Designing a minibinder against a bacterial DinB superfamily protein

The surface covered on this bacterial DinB superfamily protein was made of helical segments and neighboring loops, with hydrophobic side chains, exposed backbone and charges of both signs. A 94-residue minibinder met it mainly through two helices. All structures and binding outcomes described here were predicted by computation rather than measured.

Target sequence: MNDFAALYHRDITRLRQEIDAYATEDALWLTTEGISNPAGNLCLHLIGNLRTFIGLGLGGYPYVRDRAAEFASRNIPKAELLAALDELLPIITDSVGKLSEEDLKKPYPDNPLGYEMSVGYFLIHLNGHLNYHLGQIDYHRRILTHNGAIPLASK

Starting binder sequence: QHDDDDDDDDDEIDEVLAPLYRQRSALRRALSKVERNHLRYMLYVLRRRRSGGGDGAFEDDDEDLDEDLAQIRILRRALARVDEEIAFYRRLRQ

In silico complex, binder last:
């Protein structure tokens, strides 16, 4: 498994752990001053983003994204979010894991960021985006549920 | 059957064409739904901007719209490829 596939596997697994660790399902959807997008919406957004640009765009896995719903949905059960993450994980690891070093140098088609870039460049961007929101979810959870840190990597 | 005539070749072409037609139908449905979802997202962004502007600091609205347009282009490309394959195999049948 290449380094990209290993890191996406690790970080999507961490996202699942973060969502599962919410003490109550309602907390996934709480907002407060300074936070517009609670963890439930960030989770849906990450799923939509990764399914679109990695699953569909690189792996050929069909997906119909609804970005408005990613931010407008409320009170989706935790079990449904976890099931969506369980579906996401093998799709992303397969889509990334079969890429060769030559594939990473090819242009990513359709310029989703508004400029030309390689597949490798875009995978770095998407991993950064995943971890940006993972950090937001982690602090949202700690502040609202008083749960402590979840270890990112084991020894 | 056991014969090596033109009907056997047409049957083999039809076996390739059938899944391509199903794939085309699935891609057309997906594209139509994604186009509707894009319109819904544009309306969502416009309503948010009318309600007071800039409190959606989470994402750049122009960058988000580029992402939605890219997903439409990805699906259109996949559909065009399937249409080309269908056209190729239909010519072989003639």
């Amino acid at each position: 498994m290449n380094d990209f596939a290993a890191l996406y596997h690790r970080d999507i697994t961490r996202l699942r752990q973060e969502i599962d660790a919410y003490a109550t399902e309602d907390a996934l959807w709480l907002t407060t001053e300074g936070i517009s997008n609670p963890a439930g919406n960030l989770c849906l957004h990450l799923i939509g983003n990764l399914r679109t640009f990695i699953g569909l765009g690189l792996g050929g896995y069909p997906y119909v994204r609804d970005r408005a719903a990613e931010f407008a949905s409320r009170n989706i059960p935790k079990a449904e979010l976890l099931a969506a993450l369980d579906e996401l994980l093998p799709i992303i690891t397969d889509s990334v894991g079969k890429l060769s070093e030559e594939d990473l140098k090819k242009p990513y088609p359709d310029n989703p960021l508004g400029y030309e870039m390689s597949v490798g460049y875009f995978l770095i961007h998407l991993n950064g985006h995943l971890n940006y929101h993972l950090g937001q979810i982690d602090y949202h959870r700690r502040i609202l549920t008083h749960n402590g840190a979840i270890p990112l990597a084991s020894k | 059957q056991h014969d090596d005539d033109d009907d056997d070749d047409d049957d083999e072409i039809d076996e390739v064409l059938a899944p391509l037609y199903r794939q085309r139908s699935a891609l057309r449905r997906a594209l139509s739904k994604v186009e509707r979802n894009h319109l819904r997202y544009m309306l969502y962004v416009l309503r948010r901007r009318r309600s007071g502007g800039g409190d959606g600091a989470f994402e750049d609205d122009d960058e988000d719209l580029d992402e939605d347009l890219a997903q439409i282009r990805i699906l259109r490309r996949a559909l065009a490829r399937v249409d080309e394959e269908i056209a190729f195999y239909r010519r072989l049948r003639q």

Each round mutated the reference, meaning the best design so far, and was compared with it.

The first round tested A70I in binder helix 2, and predicted affinity was lower. Ala70 had rested against the target's Pro112, and with isoleucine the binder could not be placed reliably. The branched side chain may have needed more room than this spot offered.

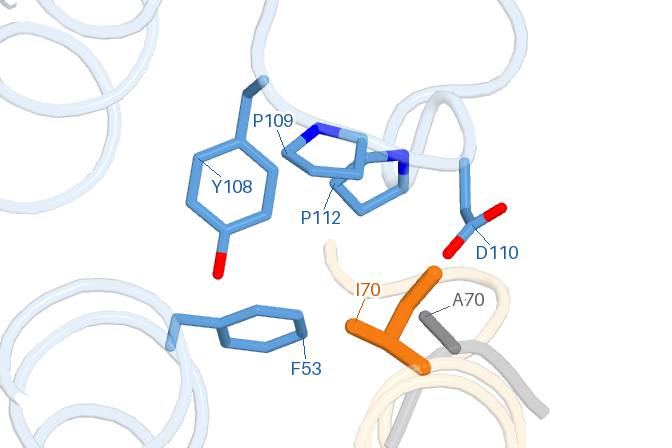
A70I beside target Phe53, Asp110 and Pro112, with the old side chain gray, the new one orange and target residues blue. The close-ups each come from a single predicted structure, whose polar contacts are dashed; the description keeps to bonds found in a majority of the models.

Round two combined E59D and E67D in helix 2 and left predicted affinity about the same. Binder position 59, previously without a stable partner, gained a hydrogen bond to target Ser36. Glu67 had touched target Phe53 and formed salt bridges with target Arg65 and Arg67, whereas the shorter Asp67 lay near the like charge of target Asp110. The binder also shifted, bringing its Tyr44 against target Ala68 and Ala72 and parting its Asp64 from target Arg67. Gains and losses may have cancelled, and neither mutation was kept.

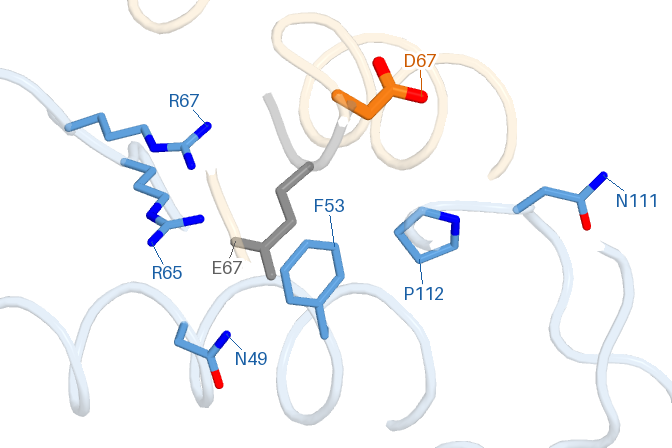
E67D with target Phe53, Arg65, Arg67 and their neighbors.

R77L, in round three, made the design neither more nor less likely to bind, by the model. This helix 2 position traded a salt bridge with target Asp110 for nonpolar contact with target Pro109. The two interactions were apparently of similar value, and arginine stayed.

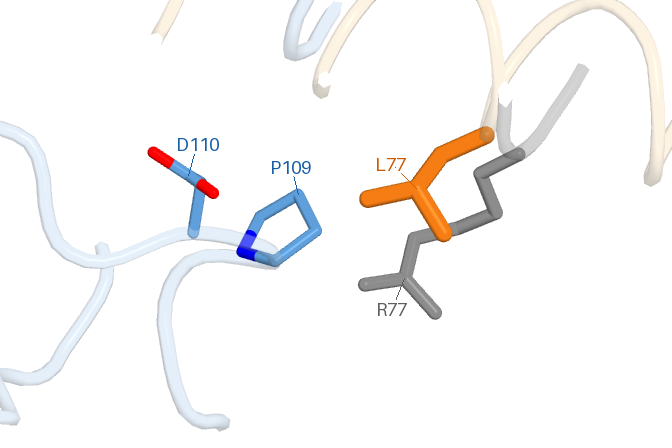
R77L next to target Pro109 and Asp110.

In round four, N37D in helix 1 was predicted to destabilize the complex greatly. Asn37 had hydrogen-bonded to the backbone of target Arg65 and lain against target Asp66, but the mutant had no dependable placement. Aspartate lacks the hydrogen bond donor of asparagine, and its charge was probably unwelcome beside an acidic target residue.

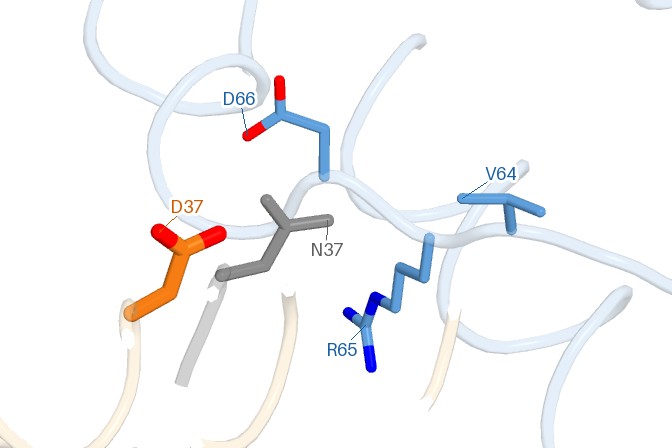
N37D alongside target Val64, Arg65 and Asp66.

Round five introduced D68Y in helix 2, and the design was more likely to bind, by the model. Asp68 had touched target Arg67, yet the tyrosine found no lasting partner. Instead the binder moved. In helix 1, Gln23 gained a hydrogen bond to the backbone of target Gly60, and Ala26 and Leu27 settled against target Pro62, while binder Asn37 and Arg40 let go of the target's Arg65 to Asp66 stretch. The benefit plausibly came from this new seating, although the contacts did not show why tyrosine favored it. The D68Y design became the reference.

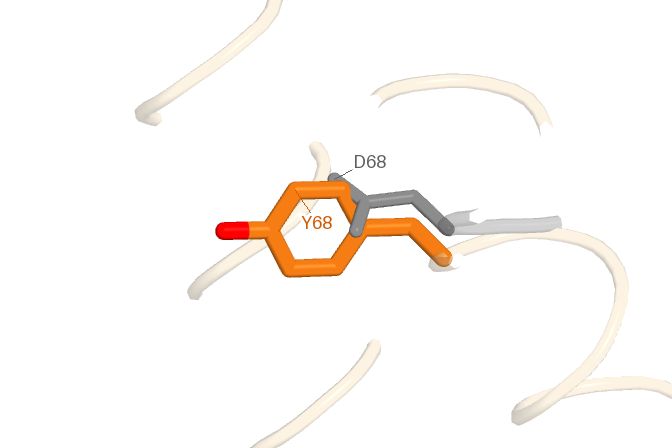
D68Y, with the old binder laid onto the new pose and no target residue near enough to draw.

With Q71E, in round six, predicted affinity was much lower. Gln71, in helix 2, had leaned on target Arg65 and hydrogen-bonded to its backbone, and the glutamate variant could not be positioned with confidence. An acid near an arginine might look attractive, but a backbone carbonyl needs a donor. If that was the partner here, glutamate could not have replaced the amide.

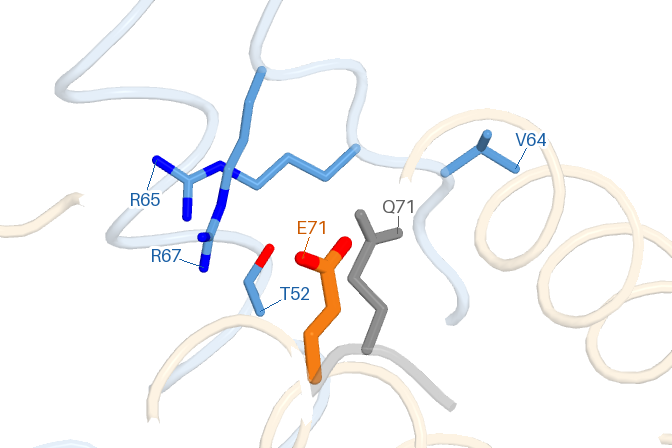
Q71E among target Thr52, Val64, Arg65 and Arg67.

Round seven tried A78L in helix 2, which left the design far less likely to bind, by the model. Ala78 had only grazed target Leu56, and leucine made fuller contact. Elsewhere, binder Glu63, Asp64 and Tyr68 gained contacts with target Arg67, Ala68 and Asp66, respectively, while binder Arg81 lost its hydrogen bond to the backbone of target Gly57. These changes did not readily explain so large a setback. Added contacts were no guarantee of a better prediction.

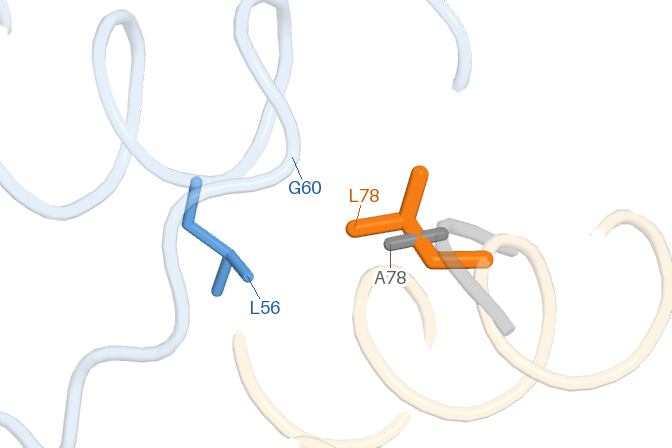
A78L near target Leu56 and Gly60.

Q71R, in round eight, was predicted to destabilize the complex severely. The glutamine's hold on target Arg65 again gave way to an uncertain placement. Arginine can donate hydrogen bonds, but it is longer and would have brought positive charge toward a target arginine. Since both charges fared badly, the site probably depended on a neutral amide of glutamine's reach.

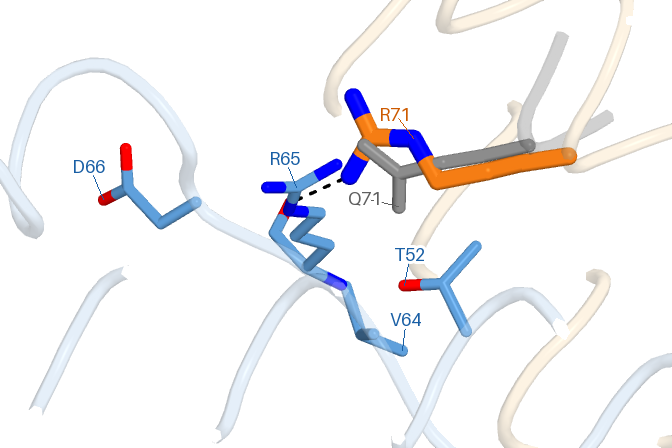
Q71R among target Thr52, Val64, Arg65 and Asp66.

Round nine paired D64Q with L75A, both in helix 2, and predicted affinity was higher. Asp64 had only brushed target Arg67, whereas Gln64 lay against target Ala68 and hydrogen-bonded to its backbone. Trimming binder Leu75 to alanine left little contact with target Leu56, and binder Arg73 came to rest on target Asp110. The longer, neutral glutamine may have reached the backbone more easily, but neither mutation was tested alone, so the credit belonged to the pair. Both joined D68Y in the reference.

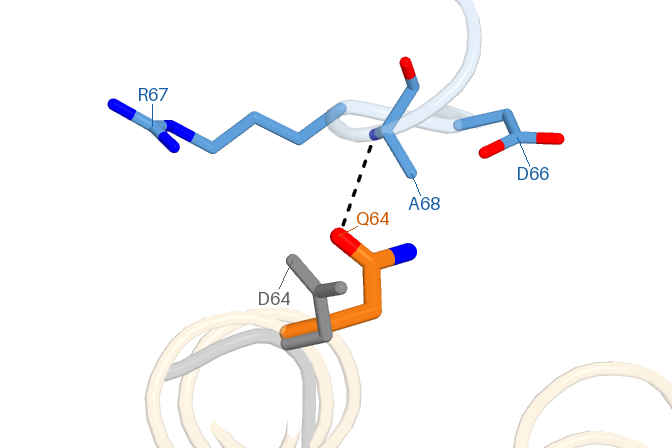
D64Q beside target Asp66, Arg67 and Ala68.

In round ten, A78F made little difference to predicted affinity and was not kept. Alanine had lightly touched target Leu56 and Gly60, while the ring lay over target Gly59 and Gly60. Binder Ala30, Gln64 and Ala75 gained contacts with target Pro62, Asp66 and Leu56, respectively, and binder Arg81 lost its bond to target Gly57. A large residue and the loss of that bond were thus tolerated here, so neither alone explained the earlier leucine result, though the reference had changed in between.

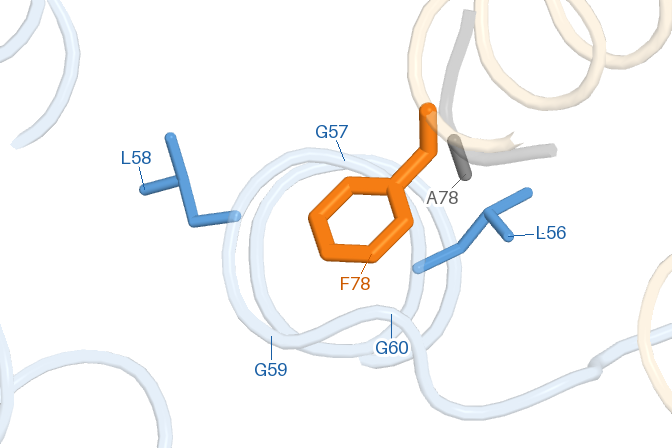
A78F with the target stretch from Leu56 to Gly60.

Round eleven made D3A in the binder's N-terminal loop, and the design was about as likely to bind as before, by the model. Neither side chain engaged the target consistently. Binder Arg73 lost its close packing against target Asp110 at no evident cost, and the reference stood.

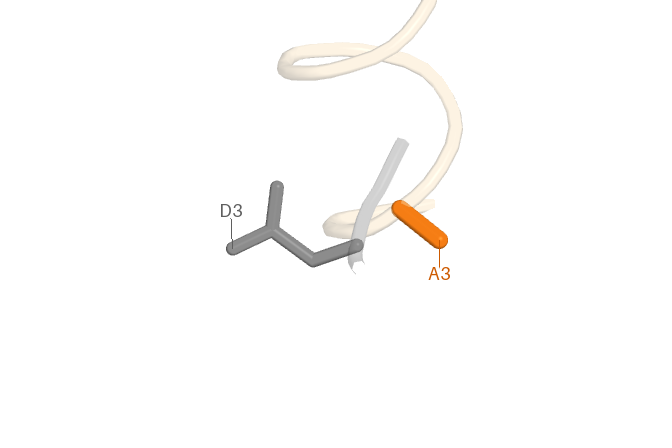
D3A, with no target residue close enough to be shown.

S25A, in round twelve, was predicted neither to stabilize nor to destabilize the complex. This helix 1 position had no regular target partner as serine or alanine, so removing the hydroxyl presumably took nothing from the interface. Serine was retained.

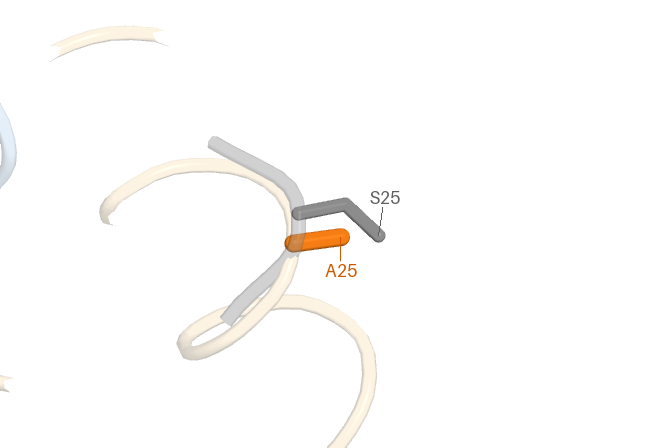
S25A, with no target residue within drawing distance.

Round thirteen tested R40A in helix 1, and predicted affinity hardly moved. Arg40 had formed a salt bridge with target Asp66 in the starting design, but that pairing had ended with the shift in round five. Alanine made no stable contact either and was not adopted.

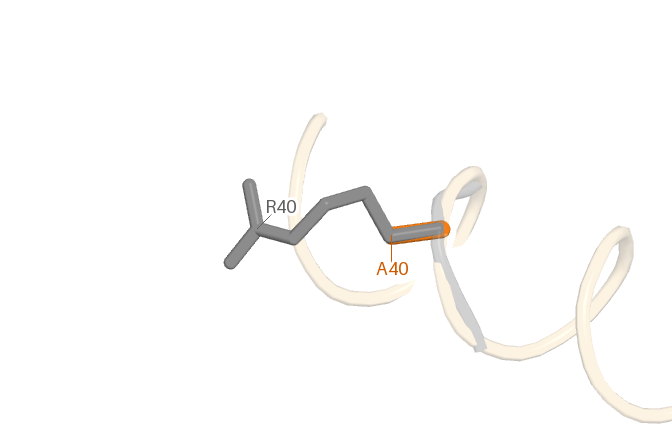
R40A, with no target residue near enough to appear.

After V34A, in round fourteen, the design was less likely to bind, by the model. Val34 of binder helix 1 had nestled against target Val64, which alanine could scarcely reach. Losing the valine's methyl groups probably uncovered a useful hydrophobic patch, and the mutation was dropped.

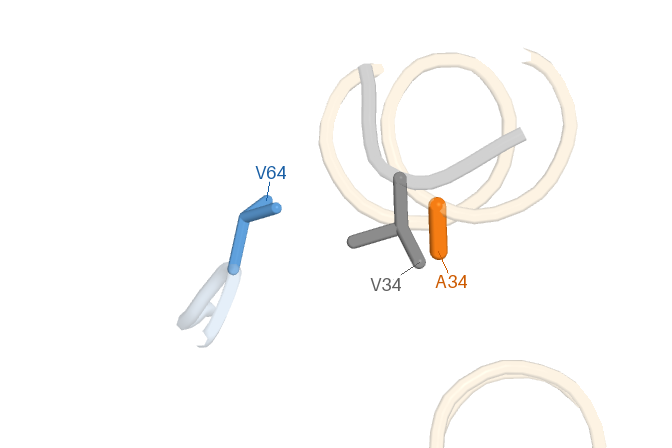
V34A opposite target Val64.

In round fifteen, E67S in helix 2 was predicted to stabilize the complex. Binder Glu67 had formed a salt bridge with target Arg65 and touched target Arg67, and serine kept only the latter contact. Meanwhile binder Gln64 gained hydrogen bonds to target Asp66 and the backbone of target Arg67, and binder Ala75 closed onto target Leu56. A small, neutral residue may have let the helix sit more snugly. Aspartate, shorter than glutamate but still charged, had brought no gain, although it was tested alongside E59D in an earlier design. E67S was carried into the reference.

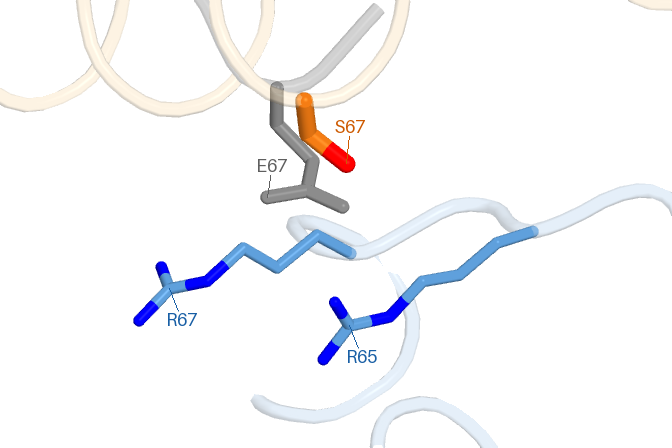
E67S beside target Arg65 and Arg67.

Round sixteen brought A78V, with essentially unchanged predicted affinity. Valine met target Gly57, where alanine had skimmed target Leu56 and Gly60, but binder Ala75 lost its contact with target Leu56. The exchange seemed even, and alanine remained.

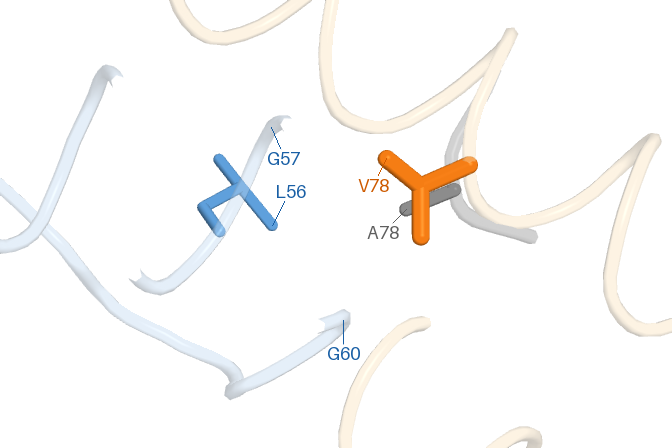
A78V near target Leu56, Gly57 and Gly60.

R40A returned in round seventeen, now on the reference containing Ser67, and the design was no more or less likely to bind, by the model. As before, neither arginine nor alanine held on to the target, and the mutation was set aside.

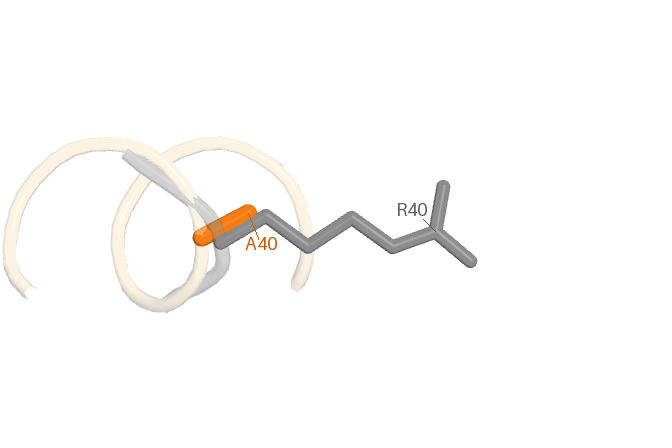
R40A, again with no target residue close enough to draw.

Round eighteen made K33Q in helix 1, and predicted affinity stayed level. Lysine and glutamine both lay against target Val64, suggesting that the contact relied on their shared methylene groups more than on charge. Lysine was kept.

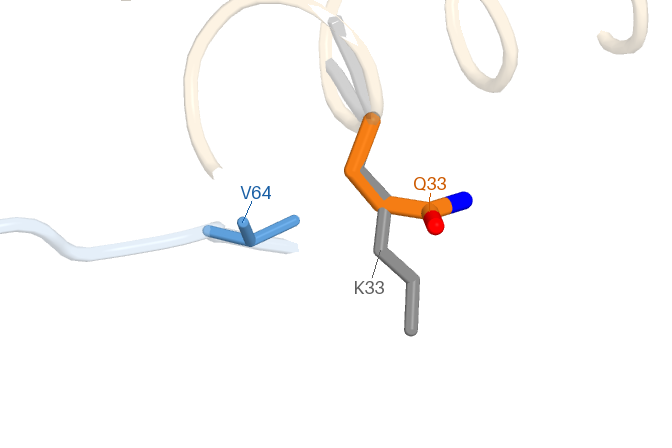
K33Q next to target Val64.

The best design overall was the one from round fifteen, carrying D64Q, E67S, D68Y and L75A. Its predicted affinity was far higher than that of the start, and its interface was modelled with confidence.

Final binder sequence: QHDDDDDDDDDEIDEVLAPLYRQRSALRRALSKVERNHLRYMLYVLRRRRSGGGDGAFEDDDEQLDSYLAQIRIARRALARVDEEIAFYRRLRQ

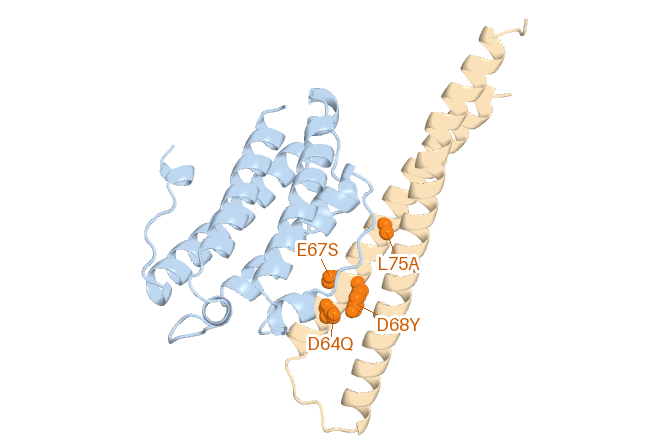
The whole final complex, with the target pale blue, the binder pale orange and side chains that differ from the start as orange spheres.

Taken together, the predictions favored a binder that met the target's Arg65 to Ala68 stretch with neutral polar side chains: glutamine at binder positions 71 and 64 for backbone hydrogen bonds, and a small serine at 67. Nonpolar contact came from binder Val34 on target Val64, binder Ala26, Leu27 and Ala30 on target Pro62, and binder Ile74 and Ala75 on target Leu56, with Ile74 also reaching target Phe53. Tyrosine at binder position 68 was favored, apparently indirectly. Around these, binder Glu63 and Arg73 paired with target Arg67 and Asp110, and binder Gln23, Arg77 and Arg81 bonded to target backbone, though most of those contacts were never tested directly.

The predictions disfavored either charge at binder position 71, alanine at 34 and, in the designs where they were tried, isoleucine at 70, aspartate at 37 and leucine at 78. Mutations away from the interface, at binder positions 3, 25 and 40, offered no predicted gain.